# Reading mutations in a minibinder against CheW

The target is the chemotaxis protein CheW from Piscirickettsiaceae.

Target sequence: MEASVSSASTSAGNEASFVASTQAAEQVLTFVLGRETYGLDILRVQEIRGWEPPTQLPQMPHYVKGVINMRGAVIPIVDLRQRFEIGQPTYDDSTVVIITKMRATDKIEGKQIEKTIGMVVDGVSDVESVDMQQLQPAPAFSEAGQVGEQFIKGLANVAEAQSADDKMIIVLNVDALIHQGIFNQLRH

Starting binder: MKKYTFIFYFKDGSTYRVEGDGITKEGIADHIEFVFEMSDELEELEVNAKTLDKEDVYYKVYKVLNQ

Modelled complex:
């Protein structure tokens, strides 16, 4: 019974549900790493560009490919395929860099600020609407040698237009991925 | 023009030089932070011939950039 939404007190809840239903909880940019499709919050995507070799730095983890200058900002470029040992780290016309915003804390003033990082992936696909309240738990998707469960919000199944088959998307926790998966790494 | 030269010295003797032209003060501060956080082999940093240790680097760089 869907009036079983569905008590008298749910008339306010029904309106809240209606608003939530018409404003998808979150949109994600989907991209590929190896054989799996991942998603990250589209609001964190500043730019998507094709691969061009960045300026290399000495004495960096192997997945740090270098830096680029974007309008006076120095953006580190990291290869997620190399970081997580997923897929083949090729650099061709299909290789994409996702310029991503992350939350950080200014060490001088202690304020919340945004910083930017470029993440190399095998390719980007579509923006999908994902109900963040319906994600399946991360442990079901953890594989040896894959992106760790601490960097995953959950799994979403999204119906593909013109297809009977659902698309499975591994939804990432962007801040955890960057701060704990990329920056806070064991040296060596 | 105001120019800043940053030289990172690594334990194996290699160096990495950054000129500040075309980079904002925030951009260069972020870049220096990135090098410090991601390299175990960083030994010291020079900014216009002044050597900075790893501690308090953010504050010291900010002072240099704002002079």
């Amino acid at each position: 019974m869907e009036a079983s939404v569905s008590s008298a007190s749910t008339s306010a809840g029904n309106e809240a549900s209606f608003v939530a239903s018409t404003q998808a909880a979150e949109q994600v940019l989907t991209f590929v790493l190896g054989r799996e499709t991942y998603g990250l919050d589209i609001l964190r995507v500043q730019e998507i560009r094709g691969w061009e070799p960045p300026t290399q730095l000495p004495q960096m983890p192997h997945y740090v490919k270098g830096v680029i200058n974007m309008r006076g900002a120095v953006i580190p470029i990291v290869d997620l395929r190399q970081r997580f040992e997923i897929g083949q780290p090729t650099y061709d016309d299909s290789t994409v860099v996702i310029i991503t915003k992350m939350r950080a804390t200014d060490k001088i003033e202690g304020k919340q600020i945004e910083k930017t990082i470029g993440m190399v992936v095998d390719g980007v696909s579509d923006v999908e609407s994902v109900d963040m309240q319906q994600l399946q738990p991360a442990p079901a998707f953890s594989e040896a040698g894959q992106v760790g469960e601490q960097f995953i919000k959950g799994l979403a199944n999204v119906a593909e237009a013109q297809s009977a088959d659902d698309k499975m998307i591994i939804v990432l926790n962007v801040d955890a991925l960057i701060h704990q998966g990329i920056f806070n790494q064991l040296r060596h | 023009m105001k120019k800043y030269t940053f030289i990172f010295y690594f334990k194996d003797g290699s160096t990495y030089r950054v000129e500040g032209d075309g980079i904002t003060k925030e951009g260069i501060a972020d870049h220096i932070e990135f090098v410090f956080e991601m390299s175990d082999e960083l030994e010291e940093l020079e900014v216009n011939a002044k050597t900075l240790d790893k501690e308090d680097v953010y504050y010291k760089v900010y002072k240099v950039l704002n002079q």

None of these binders has been made or tested; all structures and binding effects are computed predictions.

## Candidate 1

Problem: The parent, meaning the best binder so far, is initially the starting design. Compare it with a candidate carrying leucine in place of Glu33, histidine in place of Asp40 and isoleucine in place of Tyr59. Which is predicted to bind more tightly?

Solution: The parent, by far. The candidate has no reliable modelled pose. Removing the acids that pair with target Lys115 and Arg187 may contribute, as may losing tyrosine's packing against target Ile108.

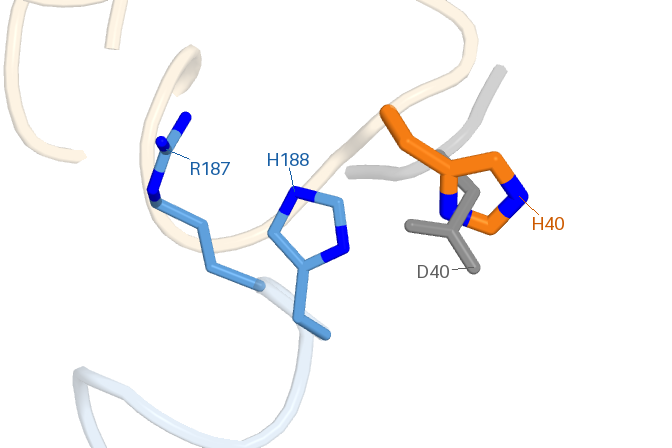
Histidine (orange) in place of Asp40 (gray), with target Arg187 and His188 (blue). These views use one predicted model apiece and draw its polar contacts as dashes; the text follows the consensus of the predictions, so the two can differ.

## Candidate 2

Problem: You might order a binder with isoleucine in place of Gly27 and leucine in place of Met38. Should it bind better or worse than the parent?

Solution: Much worse; predicted binding drops, and its placement is uncertain. Branched leucine may fit target Pro61, Tyr63 and Phe183 less well than flexible methionine, while isoleucine may crowd target Gly72 through Val74.

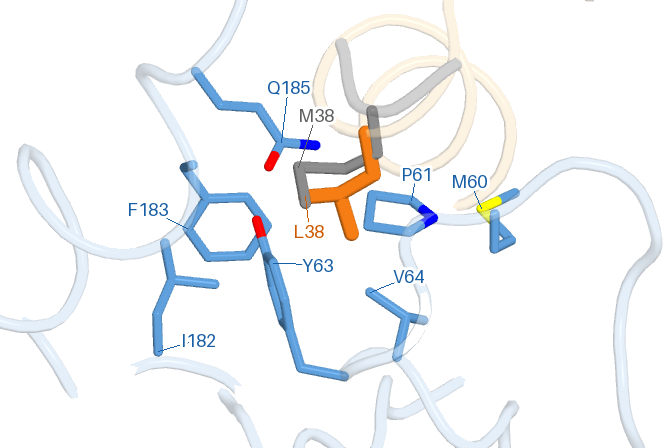
Leucine in place of Met38, with target Pro61, Tyr63 and Phe183.

## Candidate 3

Problem: How is predicted binding affected by leucine in place of both Asp12 and Glu33, plus valine in place of Met38?

Solution: Very negatively, with no convincing pose. Leucine side chains cannot reproduce the hydrogen bond to target Gln59 or the salt bridge to target Lys115, and valine lacks methionine's reach. Any of these could matter.

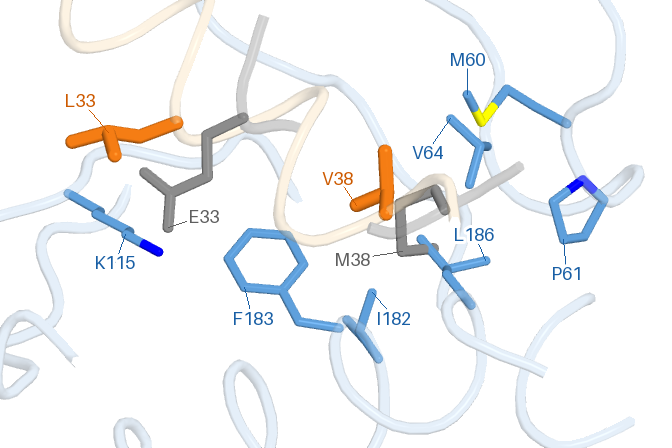
Valine in place of Met38 and leucine in place of Glu33, with target Pro61, Lys115 and Phe183.

## Candidate 4

Problem: Does aspartate in place of Glu37, with serine in place of Glu41, do anything to binding?

Solution: Yes, it strengthens predicted binding, and this becomes the parent. Glu37 only grazes target Lys107, whereas Asp37 forms a salt bridge with it. Ser41 replaces packing on target Gln59 with a hydrogen bond. Together these seem to outweigh binder Asp40's lost bridge to target Arg187.

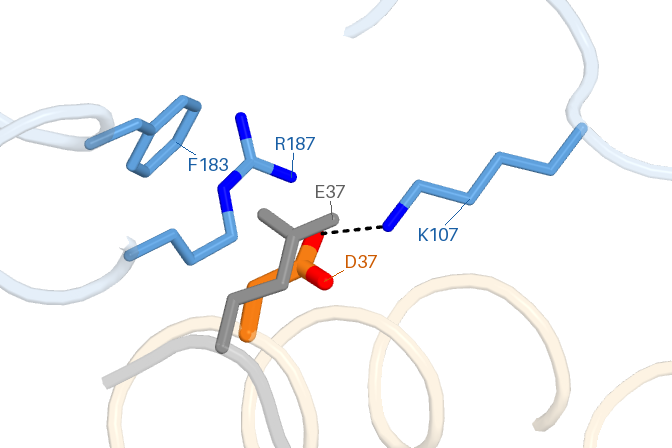
Aspartate in place of Glu37, with target Lys107, Phe183 and Arg187.

## Candidate 5

Problem: Which should bind more tightly, the parent or a candidate with valine in place of Thr24 and glutamine in place of Asp30?

Solution: Predictions strongly favor the parent; the candidate cannot be placed reliably. Thr24 hydrogen-bonds to target Gly72 through both backbone and hydroxyl, and valine, though similarly shaped, lacks that hydroxyl. Asp30 only brushes target Lys115, but its charge could still matter.

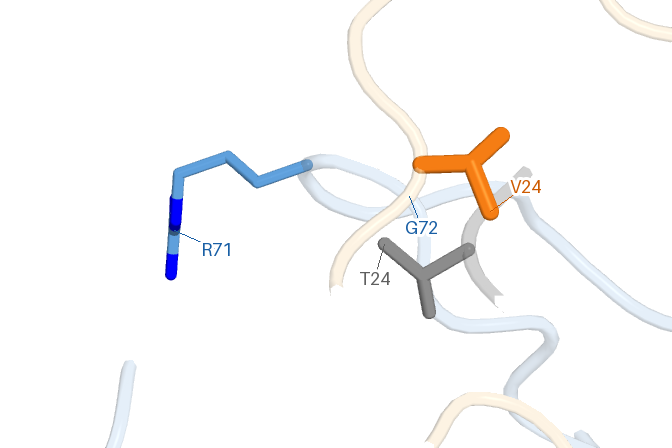
Valine in place of Thr24, with target Arg71 and Gly72.

## Candidate 6

Problem: Before ordering valine in place of Thr24 with alanine in place of Ser39, should you expect better or worse binding?

Solution: Far worse, with no dependable predicted pose. Each mutation removes a hydroxyl that bonds to the target's backbone, at Gly72 and Gln59 respectively. These bonds may help position the binder.

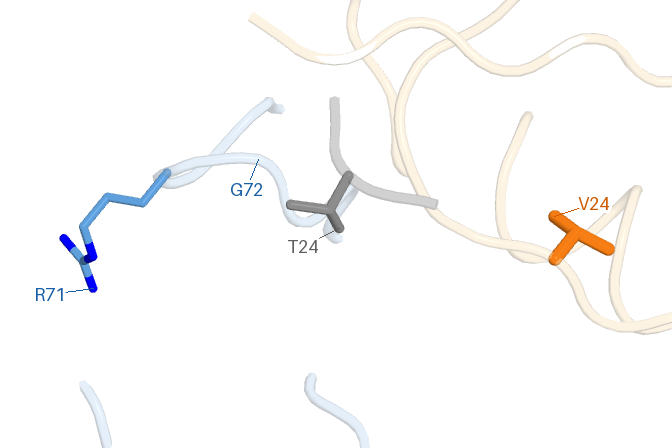
Valine in place of Thr24, overlaid on the parent's pose, with target Arg71 and Gly72.

## Candidate 7

Problem: How is binding affected by leucine in place of both Val18 and Gly20?

Solution: Positively, in the prediction, and both carry forward. Neither original strand residue holds a steady contact, but Leu18 reaches target Thr55 and Leu20 meets target Val74, plausibly burying more nonpolar surface. Nearby contacts rearrange too: binder Phe8 gains target Pro58, and binder Ser14 takes over Asp12's bond to target Gln59.

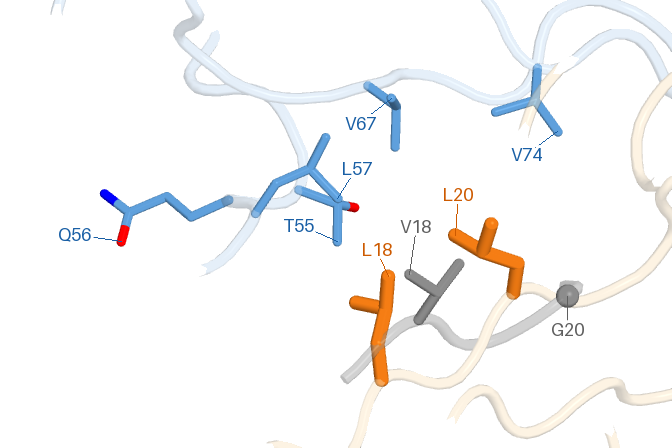
Leucines in place of Val18 and Gly20, with the old binder overlaid on the new pose beside target Thr55 and Val74.

## Candidate 8

Problem: Does asparagine in place of Gly22, with glutamate in place of Asp37, change binding at all?

Solution: Not really; the prediction is neutral, and the parent stays. Before and after, binder position 22 skims target Asn69 and Gly72, and position 37 skims target Phe183 and Asn184.

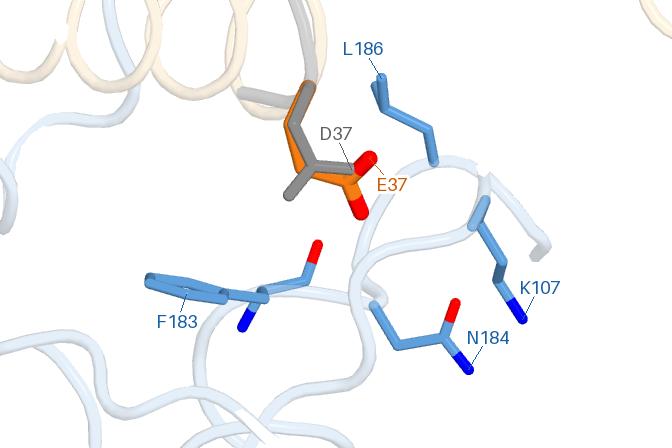
Glutamate in place of Asp37, with target Lys107, Phe183 and Asn184.

## Candidate 9

Problem: Compare the parent with a candidate carrying glutamate in place of Asp37 and leucine in place of Tyr58. Which is predicted to bind more tightly?

Solution: Neither; they look equivalent, so the parent stays. Glu37 remains peripheral. Leu58 gains contact with target Ile108, but binder Leu18 loses target Thr55, so gains and losses may cancel.

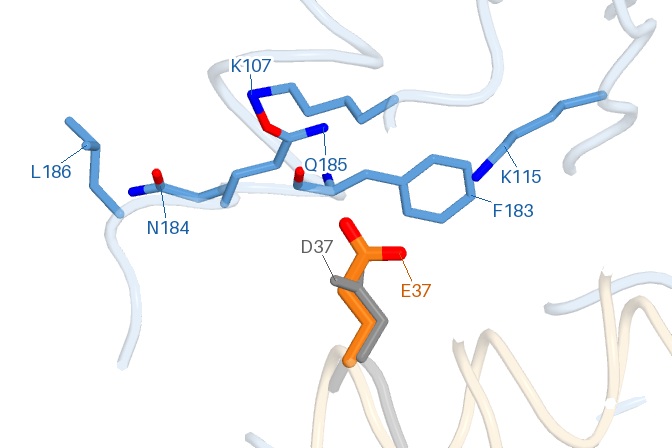
Glutamate in place of Asp37, with target Phe183, Asn184 and Leu186.

## Candidate 10

Problem: You are considering serine in place of Tyr16, tryptophan in place of Phe34 and glutamine in place of Met38. Is binding better or worse?

Solution: Predicted binding is much worse. Ser16 still touches target Pro58, but Trp34 loses target Leu57, Val64 and Phe183 for other partners, and Gln38 trades target Pro61, Tyr63 and Phe183 for Val64. The pose shifts, suggesting that added bulk and polarity suit this hydrophobic patch poorly.

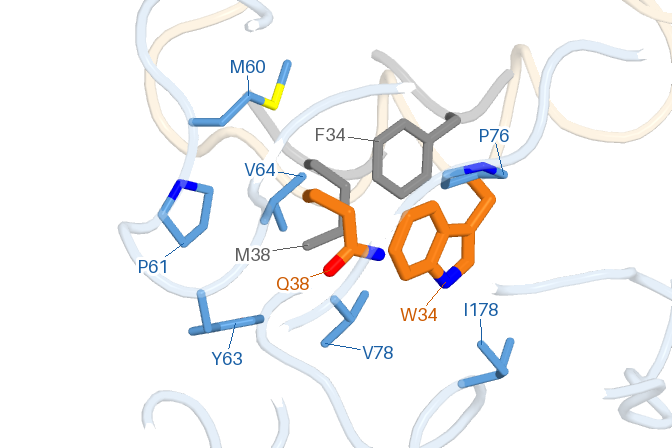
Tryptophan in place of Phe34 and glutamine in place of Met38, with target Val64, Pro76 and Val78.

## Candidate 11

Problem: How does predicted binding respond to histidine in place of Gly27, isoleucine in place of Val35 and tyrosine in place of Phe36?

Solution: Very negatively, and no clear pose emerges. Histidine may crowd the target near Gly72, and isoleucine may disturb valine's fit against target Met60. Phe36 has no steady contact to lose.

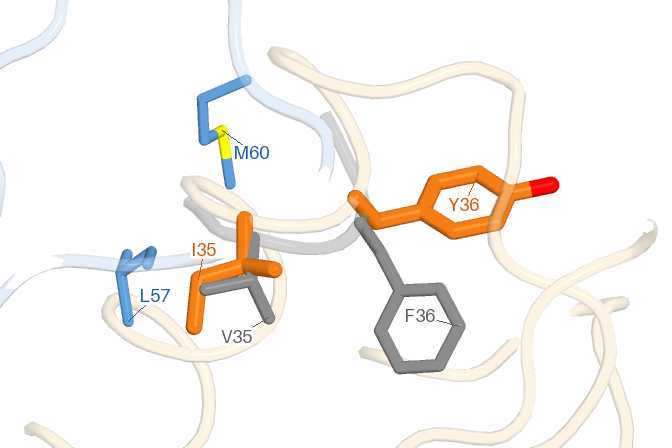
Isoleucine in place of Val35 and tyrosine in place of Phe36, with target Leu57 and Met60.

## Candidate 12

Problem: Do asparagine in place of Gly22, glycine in place of Ala49 and leucine in place of Tyr58 do anything to binding?

Solution: Yes, predicted binding strengthens, making this the parent. Asn22 turns a glancing contact with target Asn69 into a backbone hydrogen bond, and Leu58 gains target Leu186. Position 49 has no steady contact either way. Asn22 and Leu58 each appear in neutral candidates alongside Glu37, so no single mutation earns the credit.

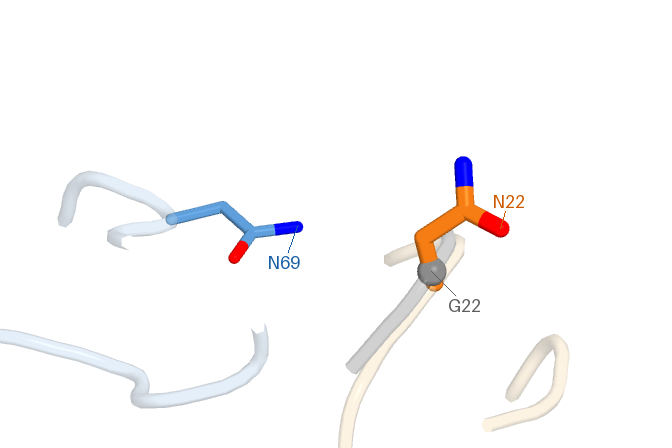
Asparagine in place of Gly22, with target Asn69.

## Candidate 13

Problem: Which should hold the target more tightly, the parent or a candidate with glutamine in place of Phe10, alanine in place of Leu20 and valine in place of Leu58?

Solution: The parent, by a wide predicted margin. Gln10 keeps target Gln59 but loses Pro58, Ala20 loses target Val74, and Val58 loses target Leu186. Reduced hydrophobic packing is the likely cost.

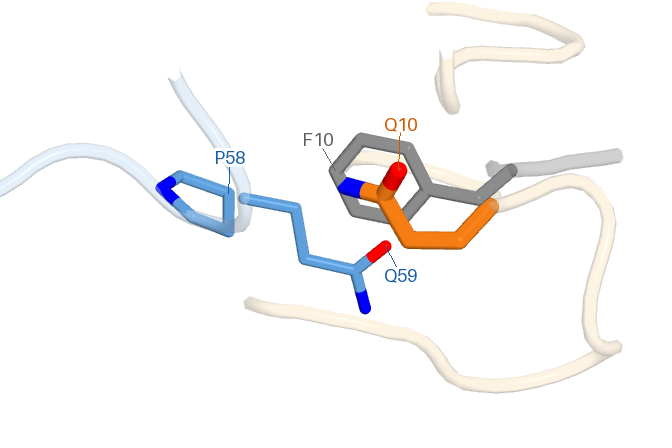
Glutamine in place of Phe10, with target Pro58 and Gln59.

## Candidate 14

Problem: Would ordering asparagine in place of Ile23 with glutamate in place of Ser39 give better or worse binding?

Solution: Far worse, by prediction, with the pose unresolved. Polar asparagine probably replaces isoleucine poorly against target Val74. Glutamate adds length and charge where serine donates a hydrogen bond to target Gln59's backbone.

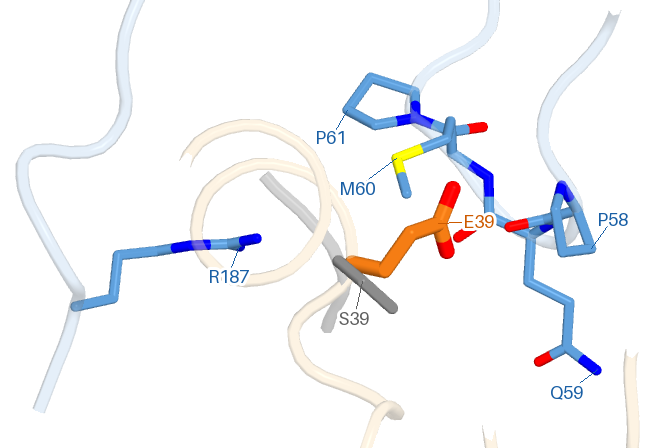
Glutamate in place of Ser39, overlaid on the parent's pose, with target Gln59 and Met60.

## Candidate 15

Problem: How is predicted binding affected by tyrosine in place of Thr24 and tryptophan in place of Gly27?

Solution: Very negatively; no trustworthy pose remains. The parent brings these small residues close to target Gly72, where two aromatic side chains probably cannot fit while preserving the hydrogen bonds.

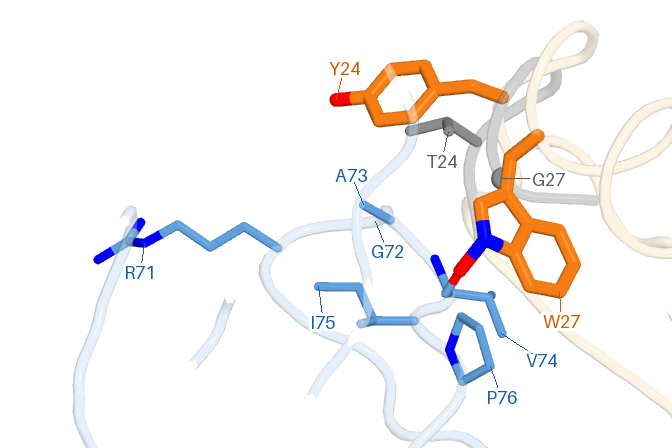
Tryptophan in place of Gly27 and tyrosine in place of Thr24, with target Gly72, Ala73 and Val74.

## Candidate 16

Problem: Does binding change with leucine in place of Tyr16, glutamate in place of Asn22 and asparagine in place of Met38?

Solution: Yes, predicted binding weakens sharply, leaving the placement uncertain. In the parent, Tyr16 rests on target Pro58 and Asn22 bonds to target Asn69. Both contacts may suffer, and short, polar Asn38 seems ill suited to target Pro61, Tyr63 and Phe183.

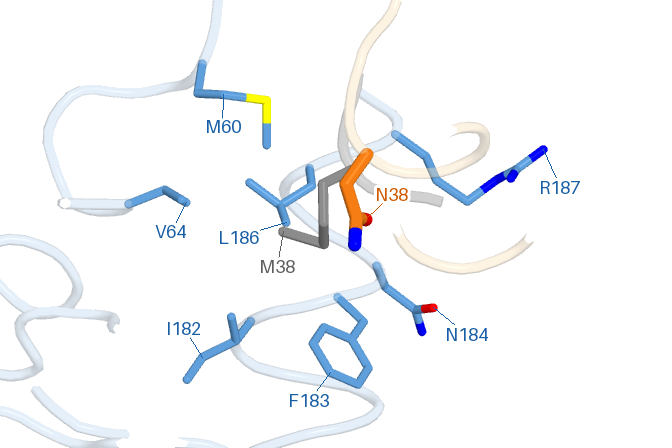
Asparagine in place of Met38, with target Met60, Val64 and Phe183.

## Candidate 17

Problem: Compare the parent with a candidate carrying threonine in place of Ser14 and tryptophan in place of Met38. Which is predicted to bind more tightly?

Solution: The parent, by far. Thr14 preserves the bond to target Gln59. Trp38 gains target Met60, Val64, Pro76 and Val78 but loses Tyr63 and Asn184, while binder Phe34 loses target Val64. Crowding is possible, though the contacts alone do not explain so large a drop.

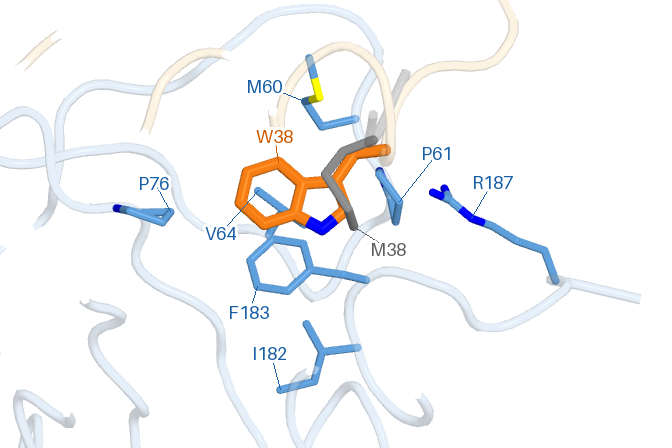
Tryptophan in place of Met38, with target Met60, Val64 and Phe183.

## Candidate 18

Problem: You could order tyrosine in place of Phe34 with phenylalanine in place of Ser39. Does it bind better or worse than the parent?

Solution: Much worse; predicted binding drops. Tyr34 leaves target Leu57, Val64 and Pro76 for Met102 and Lys115, perhaps because its hydroxyl resists burial. Phe39 adds packing but forfeits the bond to target Gln59's backbone.

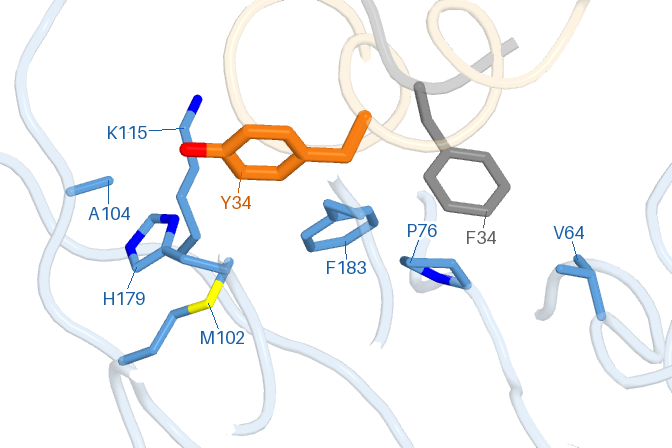
Tyrosine in place of Phe34, with target Val64, Pro76, Met102 and Lys115.

## What this target wants

Candidate 12 is the best overall, with far better predicted binding than the start.

Its sequence: MKKYTFIFYFKDGSTYRLELDNITKEGIADHIEFVFDMSDSLEELEVNGKTLDKEDVLYKVYKVLNQ

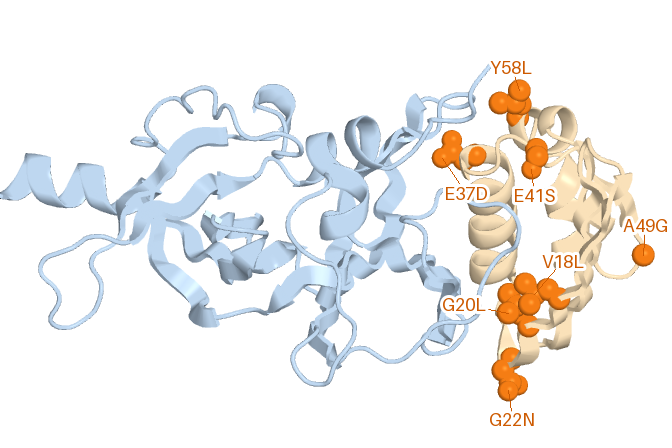
The final complex, with the target pale blue, the binder pale orange and side chains that differ from the start as orange spheres.

Because every candidate combines mutations, preferences at single positions are inferences. The predictions favor a closely fitted hydrophobic center: binder Phe34 against target Leu57, Val64, Pro76 and Phe183, and flexible binder Met38 against target Pro61, Tyr63 and Phe183. On the binder's strands, they favor aromatics at 8, 10 and 16 around target Pro58, and aliphatic Leu20 and Ile23 against target Val74.

Around this center, they favor small hydroxyl-bearing binder residues: Thr24 for target Gly72, and Ser39 and Ser41 for target Gln59. Binder Glu33 pairs with target Lys115, while binder Asp37 and Leu58 engage the target's loop spanning Asn184 to Leu186.

The predictions argue against bulk at binder Gly27, removing the hydroxyls at 24 and 39, and larger or more polar residues at 34 and 38, even when they add contacts.